The target was a DUF5615 domain-containing protein from Clostridia.

Target sequence: MNFVADESVDRDIVIAIRSSGHMVTYVAEMEPGITDEVVLNLANKLQAVLITSDKDFGEIVFRQGRVAAGVVLVRLMALSQETKARLVAGELNKHLDELRGAFSVITRNRLRIRKMR

Starting binder sequence: MSEEEYEALIDRVFNDLEQIAEKLGIPESDVEEVKRRIVERGIAGEFNRHSFEFMLGEDDSDQVFLDYVEEILQ

Folding the sequences together gives this model.
């Protein structure tokens, strides 16, 4: 599956997703100064699921519905980077078909999914 | 906001309500009345924010959302 991770996503999460056999375009590996608008356009151009840890960016996308392939908002607190990476990669792989075209939120204790109709 | 943007927001809000209502056991008759009041009162944006807060899944989020629905139905 194709993903775009914005700069708010920990590098270890991106590595874990790539290790699961997915393609991840990681904005932090690109030129500095890339705006949220460019990130959204890139995700749609690549037909990629957007991953972000930025709650405010997530809310804007939730309201506007601008990422057709889906969005994953990561809200993990008080966990090691290694544990966060395993949890995120595990949830993505377990629910892969459900995440496409959906807005999803990963927290420590649950995954919530809003499917597009 | 353009008419097209407003209609898209309404569609998303109704979809969110349907999915959350199914999860929380809100009766279909209440869902239909909430939809009508969302349009009547122009509160689609407010409802969208409450749906996002529900998605964040914090403690008591189910009850917070149910209380909001009840407020709309009063």
């Amino acid at each position: 599956m194709n993903f775009v991770a914005d700069e708010s996503v920990d590098r270890d999460i991106v590595i874990a997703i790539r290790s699961s056999g997915h393609m991840v375009t990681y904005v932090a590996e690109m030129e500095p100064g890339i705006t949220d608008e460019v990130v959204l356009n890139l995700a749609n151009k690549l037909q990629a699921v957007l991953i972000t840890s930025d709650k405010d960016f997530g809310e804007i996308v939730f309201r506007q519905g601008r990422v057709a392939a889906g969005v994953v908002l990561v809200r993990l607190m008080a966990l090691s980077q290694e544990t966060k990476a395993r949890l995120v990669a595990g949830e993505l792989n377990k629910h892969l078909d459900e995440l496409r075209g959906a807005f999803s939120v990963i927290t420590r204790n649950r995954l919530r999914i809003r499917k597009m109709r | 906001m353009s008419e097209e943007e407003y209609e898209a927001l309404i569609d998303r809000v109704f979809n969110d309500l349907e999915q959350i209502a199914e999860k929380l056991g809100i009766p279909e008759s209440d869902v239909e009345e909430v939809k009508r009041r969302i349009v009547e009162r122009g509160i689609a944006g407010e409802f969208n924010r409450h749906s996002f807060e529900f998605m964040l899944g914090e403690d008591d989020s189910d009850q917070v959302f149910l209380d909001y629905v009840e407020e709309i139905l009063q």

All structures and binding outcomes described here were computed rather than measured.

## Mutant 1: F52Q

F52Q replaced a helix 3 phenylalanine that lay against target Lys55, Gly58, Glu59, Phe62, Leu73 and Phe103. In the predictions, it appeared to compromise binding severely and was not kept. No reliable complex emerged, probably because polar glutamine could not fill this partly hydrophobic pocket.

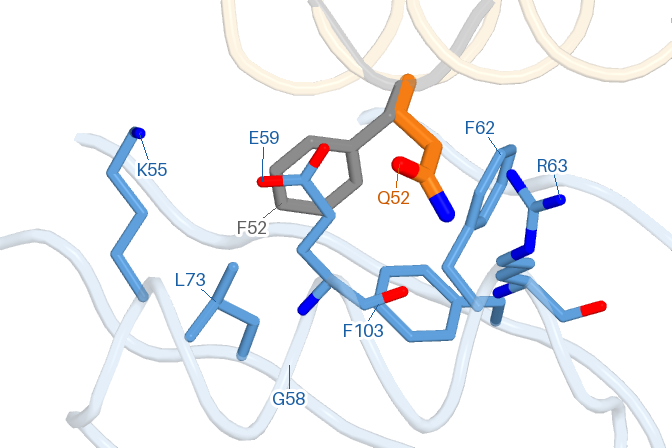
F52Q overlaid on the parent pose (old side chain gray, new orange), with target residues including Phe62, Leu73 and Phe103 in blue. Throughout, dashed lines are the polar contacts of just the one model drawn; the text counts only contacts that most of the models share.

## Mutant 2: N15G

N15G removed a helix 1 side chain that hydrogen-bonded to target Arg117 and the Lys115 backbone. The predicted result was a large loss in affinity, so Asn15 stayed. Glycine made no lasting contact, the binder shifted, and its Arg12 and Glu18 lost interactions, suggesting that position 15 helped to anchor the helix.

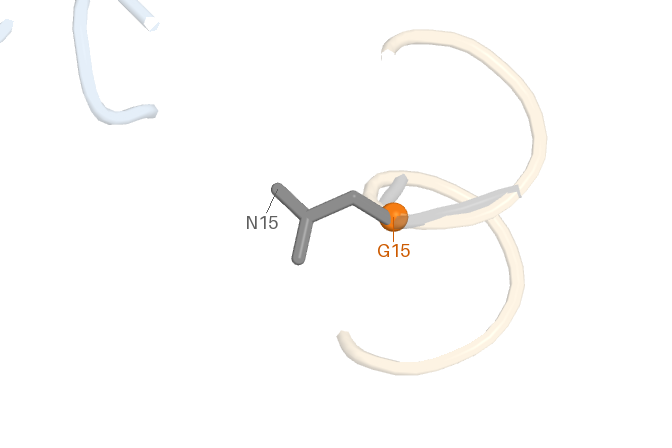
N15G with the parent overlaid on the new pose and no target residue close enough to draw.

## Mutant 3: R12F

Binder Arg12, in helix 1, hydrogen-bonded to the target's Arg63 backbone and rested against Gln64 and Gly65. The R12F mutant was predicted to bind much less strongly and was discarded. Its placement was uncertain, perhaps because a phenyl ring could not supply that hydrogen bond.

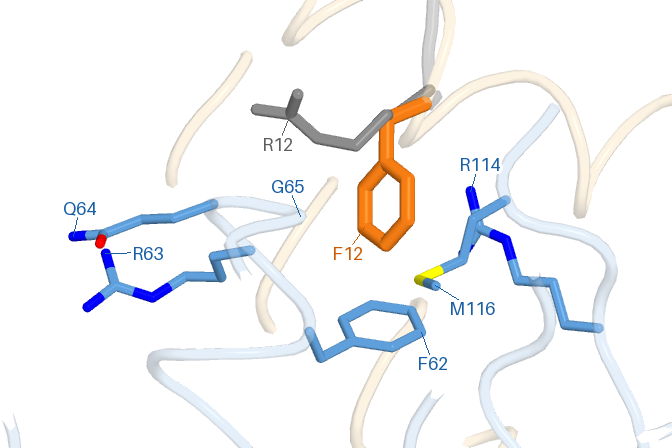
R12F with target residues including Arg63, Gln64 and Gly65.

## Mutant 4: D16E

D16E lengthened a helix 1 side chain that formed a salt bridge with target Arg114. Judged against the parent, it conferred greatly diminished predicted binding and was dropped. No dependable pose was found. Since the charge was unchanged, the position of the carboxylate probably mattered.

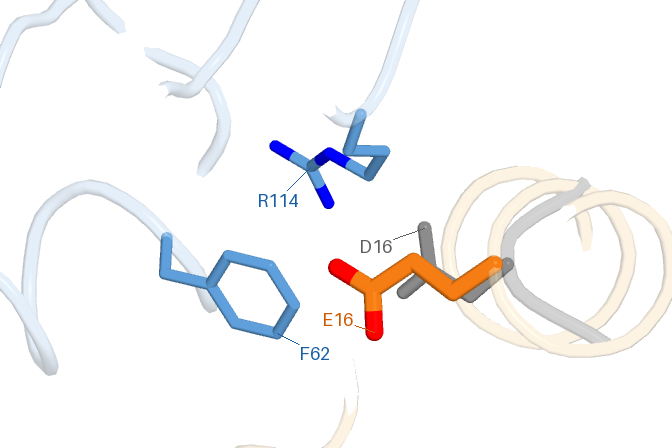
D16E overlaid on the parent pose, with target Phe62 and Arg114.

## Mutant 5: R49E

R49E reversed the charge of a helix 3 residue that only grazed target Glu59. Modelling suggested that it hindered recognition of the target, and the parent was retained. Glu49 gained a salt bridge with target Arg63, so the contacts did not explain the decline.

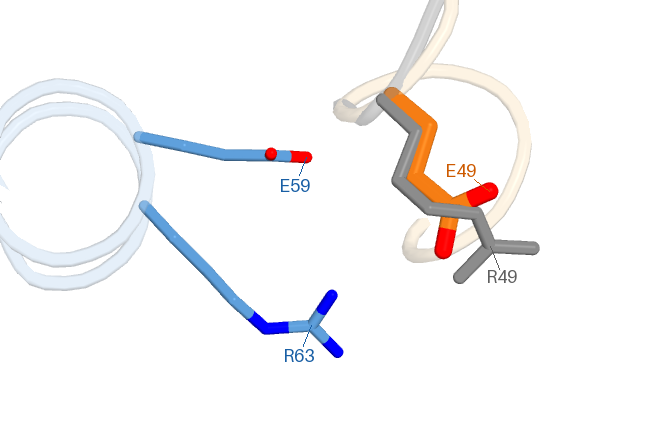
R49E with target Glu59 and Arg63.

## Mutant 6: E18R

Binder Glu18, in helix 1, formed a salt bridge with target Arg117. With E18R, binding was expected to be far poorer, and the substitution was rejected. The binder could not be placed reliably, plausibly because the two arginines repelled each other.

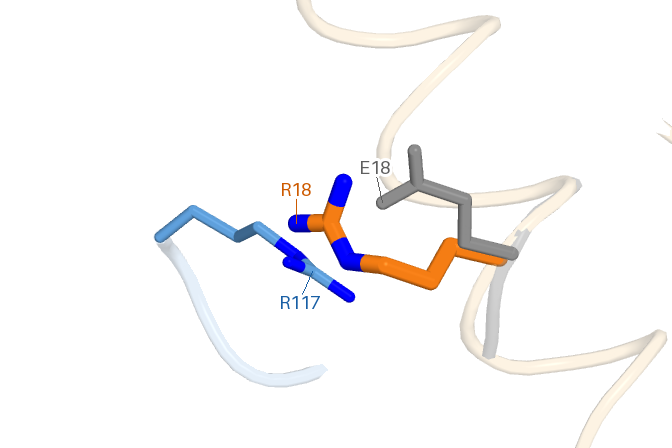
E18R overlaid on the parent pose, with target Arg117.

## Mutant 7: N15Y

N15Y replaced the asparagine bonded to target Lys115 and Arg117 with an aromatic residue. It appeared neutral in the predictions and was not adopted. Tyr15 kept the Lys115 backbone hydrogen bond and leaned on both target residues. Binder Glu53 gained a salt bridge to target Lys55, while binder Glu18 lost its bridge and Gln19 its Lys115 contacts. These changes may have cancelled out.

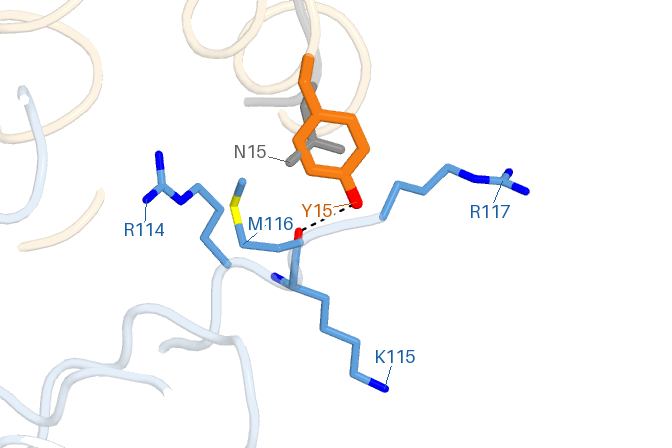
N15Y with target Arg114, Lys115, Met116 and Arg117.

## Mutant 8: E58W

E58W replaced a loop glutamate paired with target Arg75. The computed outcome was a large loss in affinity, so Glu58 stayed. No well-defined complex resulted. A bulky, uncharged ring presumably suited these basic surroundings poorly.

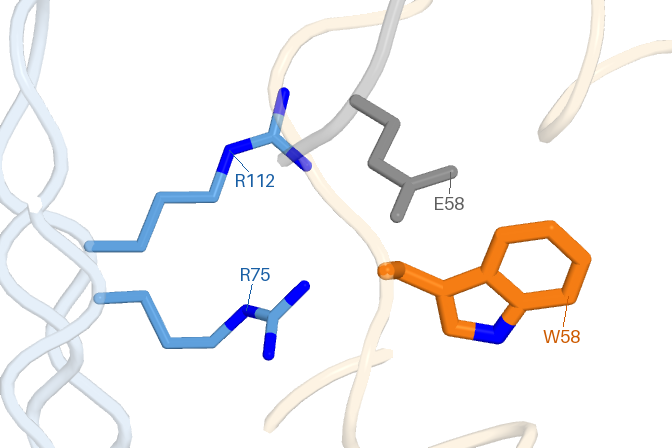
E58W overlaid on the parent pose, with target Arg75 and Arg112.

## Mutant 9: S61A

Binder Ser61, in helix 4, hydrogen-bonded to target Arg112. The S61A mutant was modelled as binding far less strongly and was set aside. Its binding mode was unresolved. Alanine lacks only the hydroxyl, which pointed to that hydrogen bond as important.

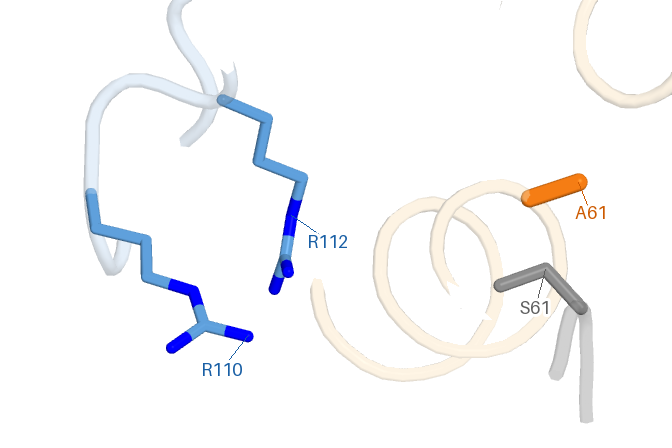
S61A with target Arg110 and Arg112.

## Mutant 10: M55E

M55E altered a helix 3 methionine nestled among target Phe62, Val105, Arg112, Ile113 and Arg114. Relative to the parent, it sharply diminished predicted binding and was discarded. No trustworthy pose remained. Despite the nearby arginines, burying a charge against nonpolar side chains was probably too costly.

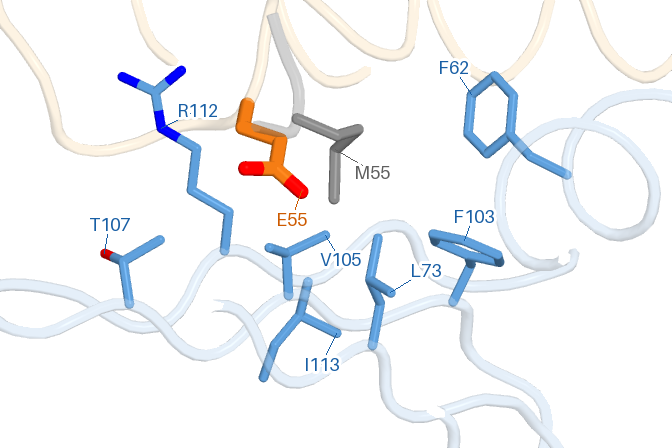
M55E overlaid on the parent pose, with target residues including Phe62, Val105 and Ile113.

## Mutant 11: Q19H

Binder Gln19, in helix 1, lay along target Arg114 and Lys115 and hydrogen-bonded to the latter's backbone. Modelling suggested that Q19H strongly hindered recognition, and it was not kept. The complex became uncertain, possibly because the rigid ring could not match glutamine's reach.

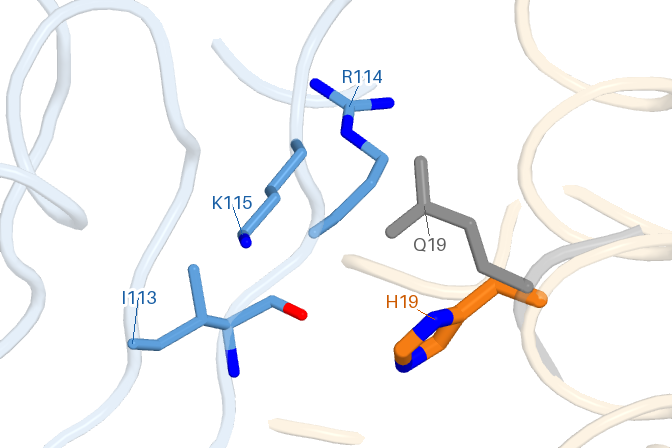
Q19H overlaid on the parent pose, with target Ile113, Arg114 and Lys115.

## Mutant 12: E70K

E70K reversed a helix 4 charge that had no persistent contact with the target. With this substitution, binding was expected to be better, and the mutant became the parent. Lys70 likewise made no regular contact, and binder Glu58 lost its salt bridge to target Arg75, so the interface offered no explanation for the gain.

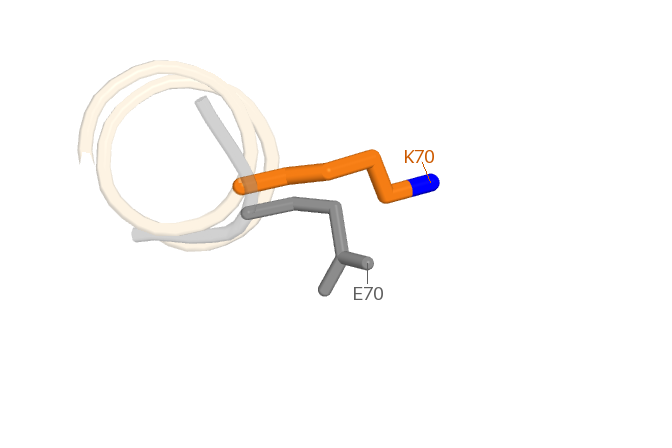
E70K, with no target residue near enough to draw.

## Mutant 13: S51R

S51R, made in the E70K parent, enlarged a helix 3 residue that sat against target Phe62. The predictions indicated badly compromised binding, and Ser51 was retained. The mutant had no convincing pose, perhaps because arginine lacked room beside the ring.

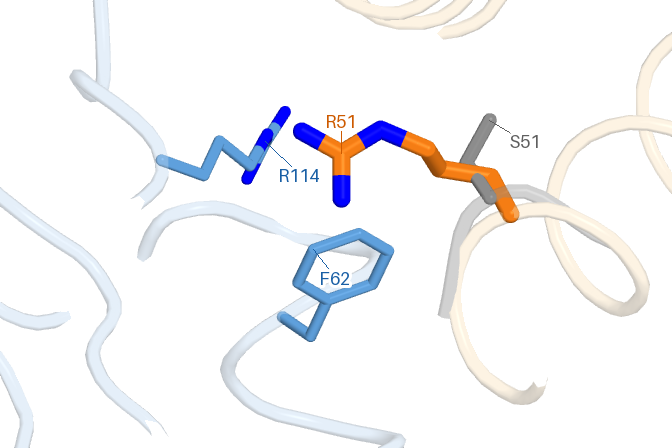
S51R with target Phe62 and Arg114.

## Mutant 14: N48D

N48D placed a negative charge at a helix 3 position touching target Phe62 and Arg63. The prediction was a large drop in affinity, and the parent stood. No clear bound arrangement emerged, suggesting that this site preferred a neutral hydrogen-bond donor despite the neighbouring arginine.

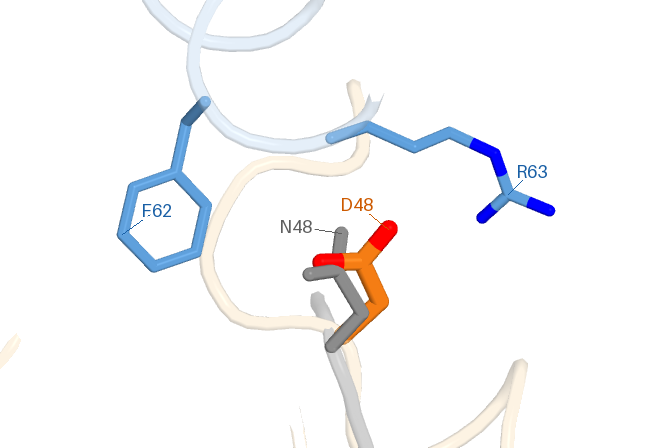
N48D overlaid on the parent pose, with target Phe62 and Arg63.

## Mutant 15: E53P

Binder Glu53, in helix 3, made only marginal contact with target Lys55. The E53P mutant was predicted to bind much more weakly and was rejected. It could not be positioned with confidence. Proline probably distorted the helix carrying binder Phe52 and Met55.

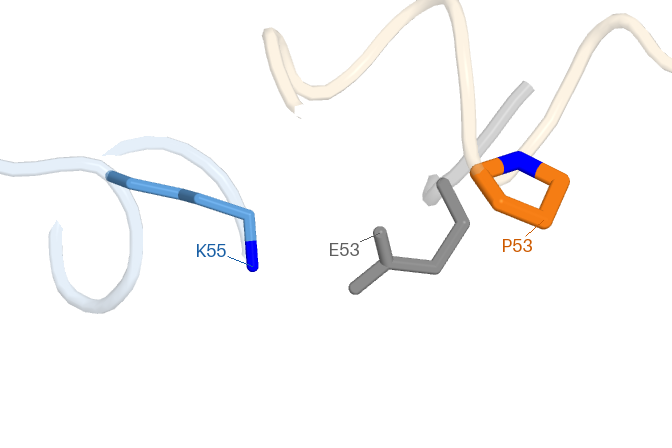
E53P with target Lys55.

## Mutant 16: N15D

In the current parent, binder Asn15 hydrogen-bonded to the target's Lys115 backbone and touched Arg117. Judged against that parent, N15D conferred essentially no change in predicted binding and was not carried forward. Asp15 still touched Arg117 and formed a salt bridge with it, which may have offset the loss of the backbone bond.

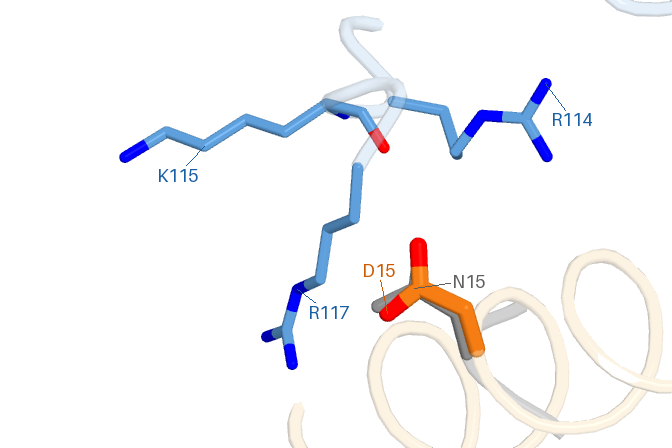
N15D with target Arg114, Lys115 and Arg117.

## Mutant 17: D16Q

D16Q removed the helix 1 charge paired with target Arg114. Modelling suggested that it greatly hindered recognition, so Asp16 stayed. Gln16 contacted target Phe62 and Arg114 without a salt bridge. Binder Leu56 gained contact with target Arg75, while binder Met55 lost contact with target Ile113. Together with D16E, this implied that position 16 favoured a short acidic side chain.

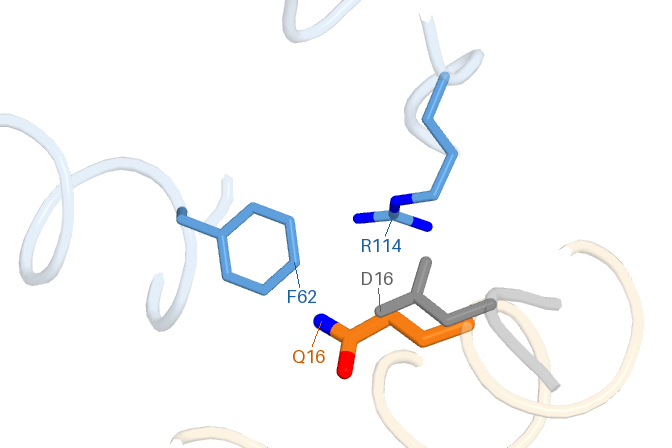
D16Q with target Phe62 and Arg114.

## Mutant 18: N48Q

N48Q lengthened the helix 3 amide that rested on target Phe62 and Arg63. With this substitution, binding was expected to be better, and it was kept. Gln48 left Phe62 but hydrogen-bonded to both the backbone and side chain of Arg63. The backbone of binder Gly45 also bonded to Arg63, while binder Asp16 lost its packing against target Arg114 but kept the salt bridge. The extra methylene probably brought the amide within reach of its partners.

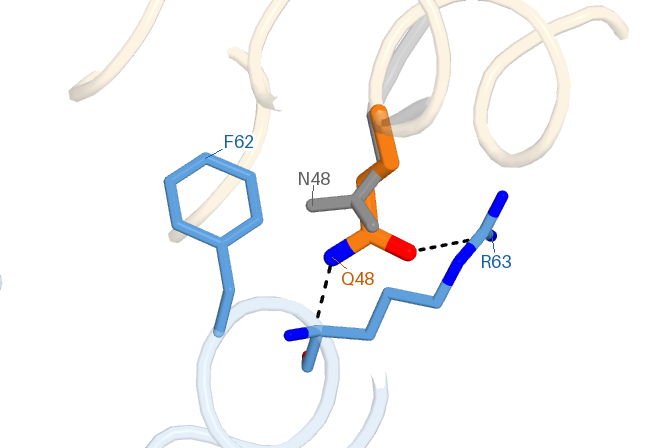
N48Q with target Phe62 and Arg63.

## Final design

The best design combined E70K and N48Q and was predicted to bind far better than the starting binder. Its interface was modelled with confidence and again included the salt bridge between binder Glu58 and target Arg75.

Final binder sequence: MSEEEYEALIDRVFNDLEQIAEKLGIPESDVEEVKRRIVERGIAGEFQRHSFEFMLGEDDSDQVFLDYVKEILQ

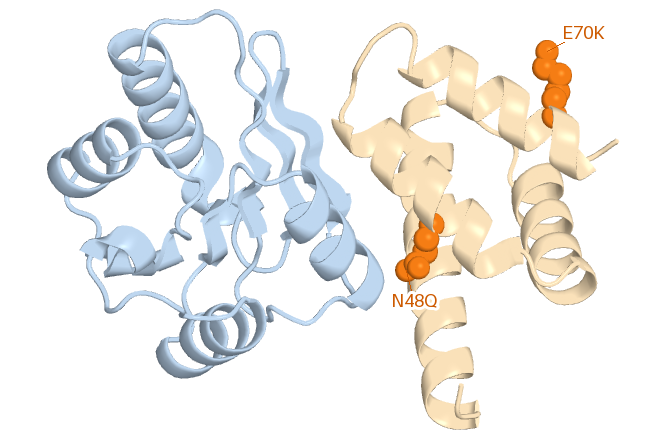
The final complex, with the target pale blue, the binder pale orange, and the N48Q and E70K side chains as orange spheres.

## What the target favoured

The predictions favoured hydrophobic Phe52 and Met55 on binder helix 3, set against the target patch of Phe62, Leu73, Phe103 and Val105. Beside them, they favoured a small Ser51 and a long neutral amide, Gln48, that reached target Arg63.

Around this core, the basic target surface suited acidic and hydrogen-bonding binder residues: Asp16 for Arg114, Glu58 for Arg75, Ser61 for Arg112 and Gln19 for the Lys115 backbone. Binder position 15 accepted asparagine, tyrosine or aspartate, all of which maintained contact, but not glycine. Lysine was preferred to glutamate at position 70, for no evident structural reason.

The predictions argued against polar replacements at binder positions 52 and 55, bulk at 51 or 58, acids at 48 or 49, longer side chains at 16, and proline within helix 3. They also disfavoured rings in place of Arg12 or Gln19, and a positive charge at position 18 facing target Arg117.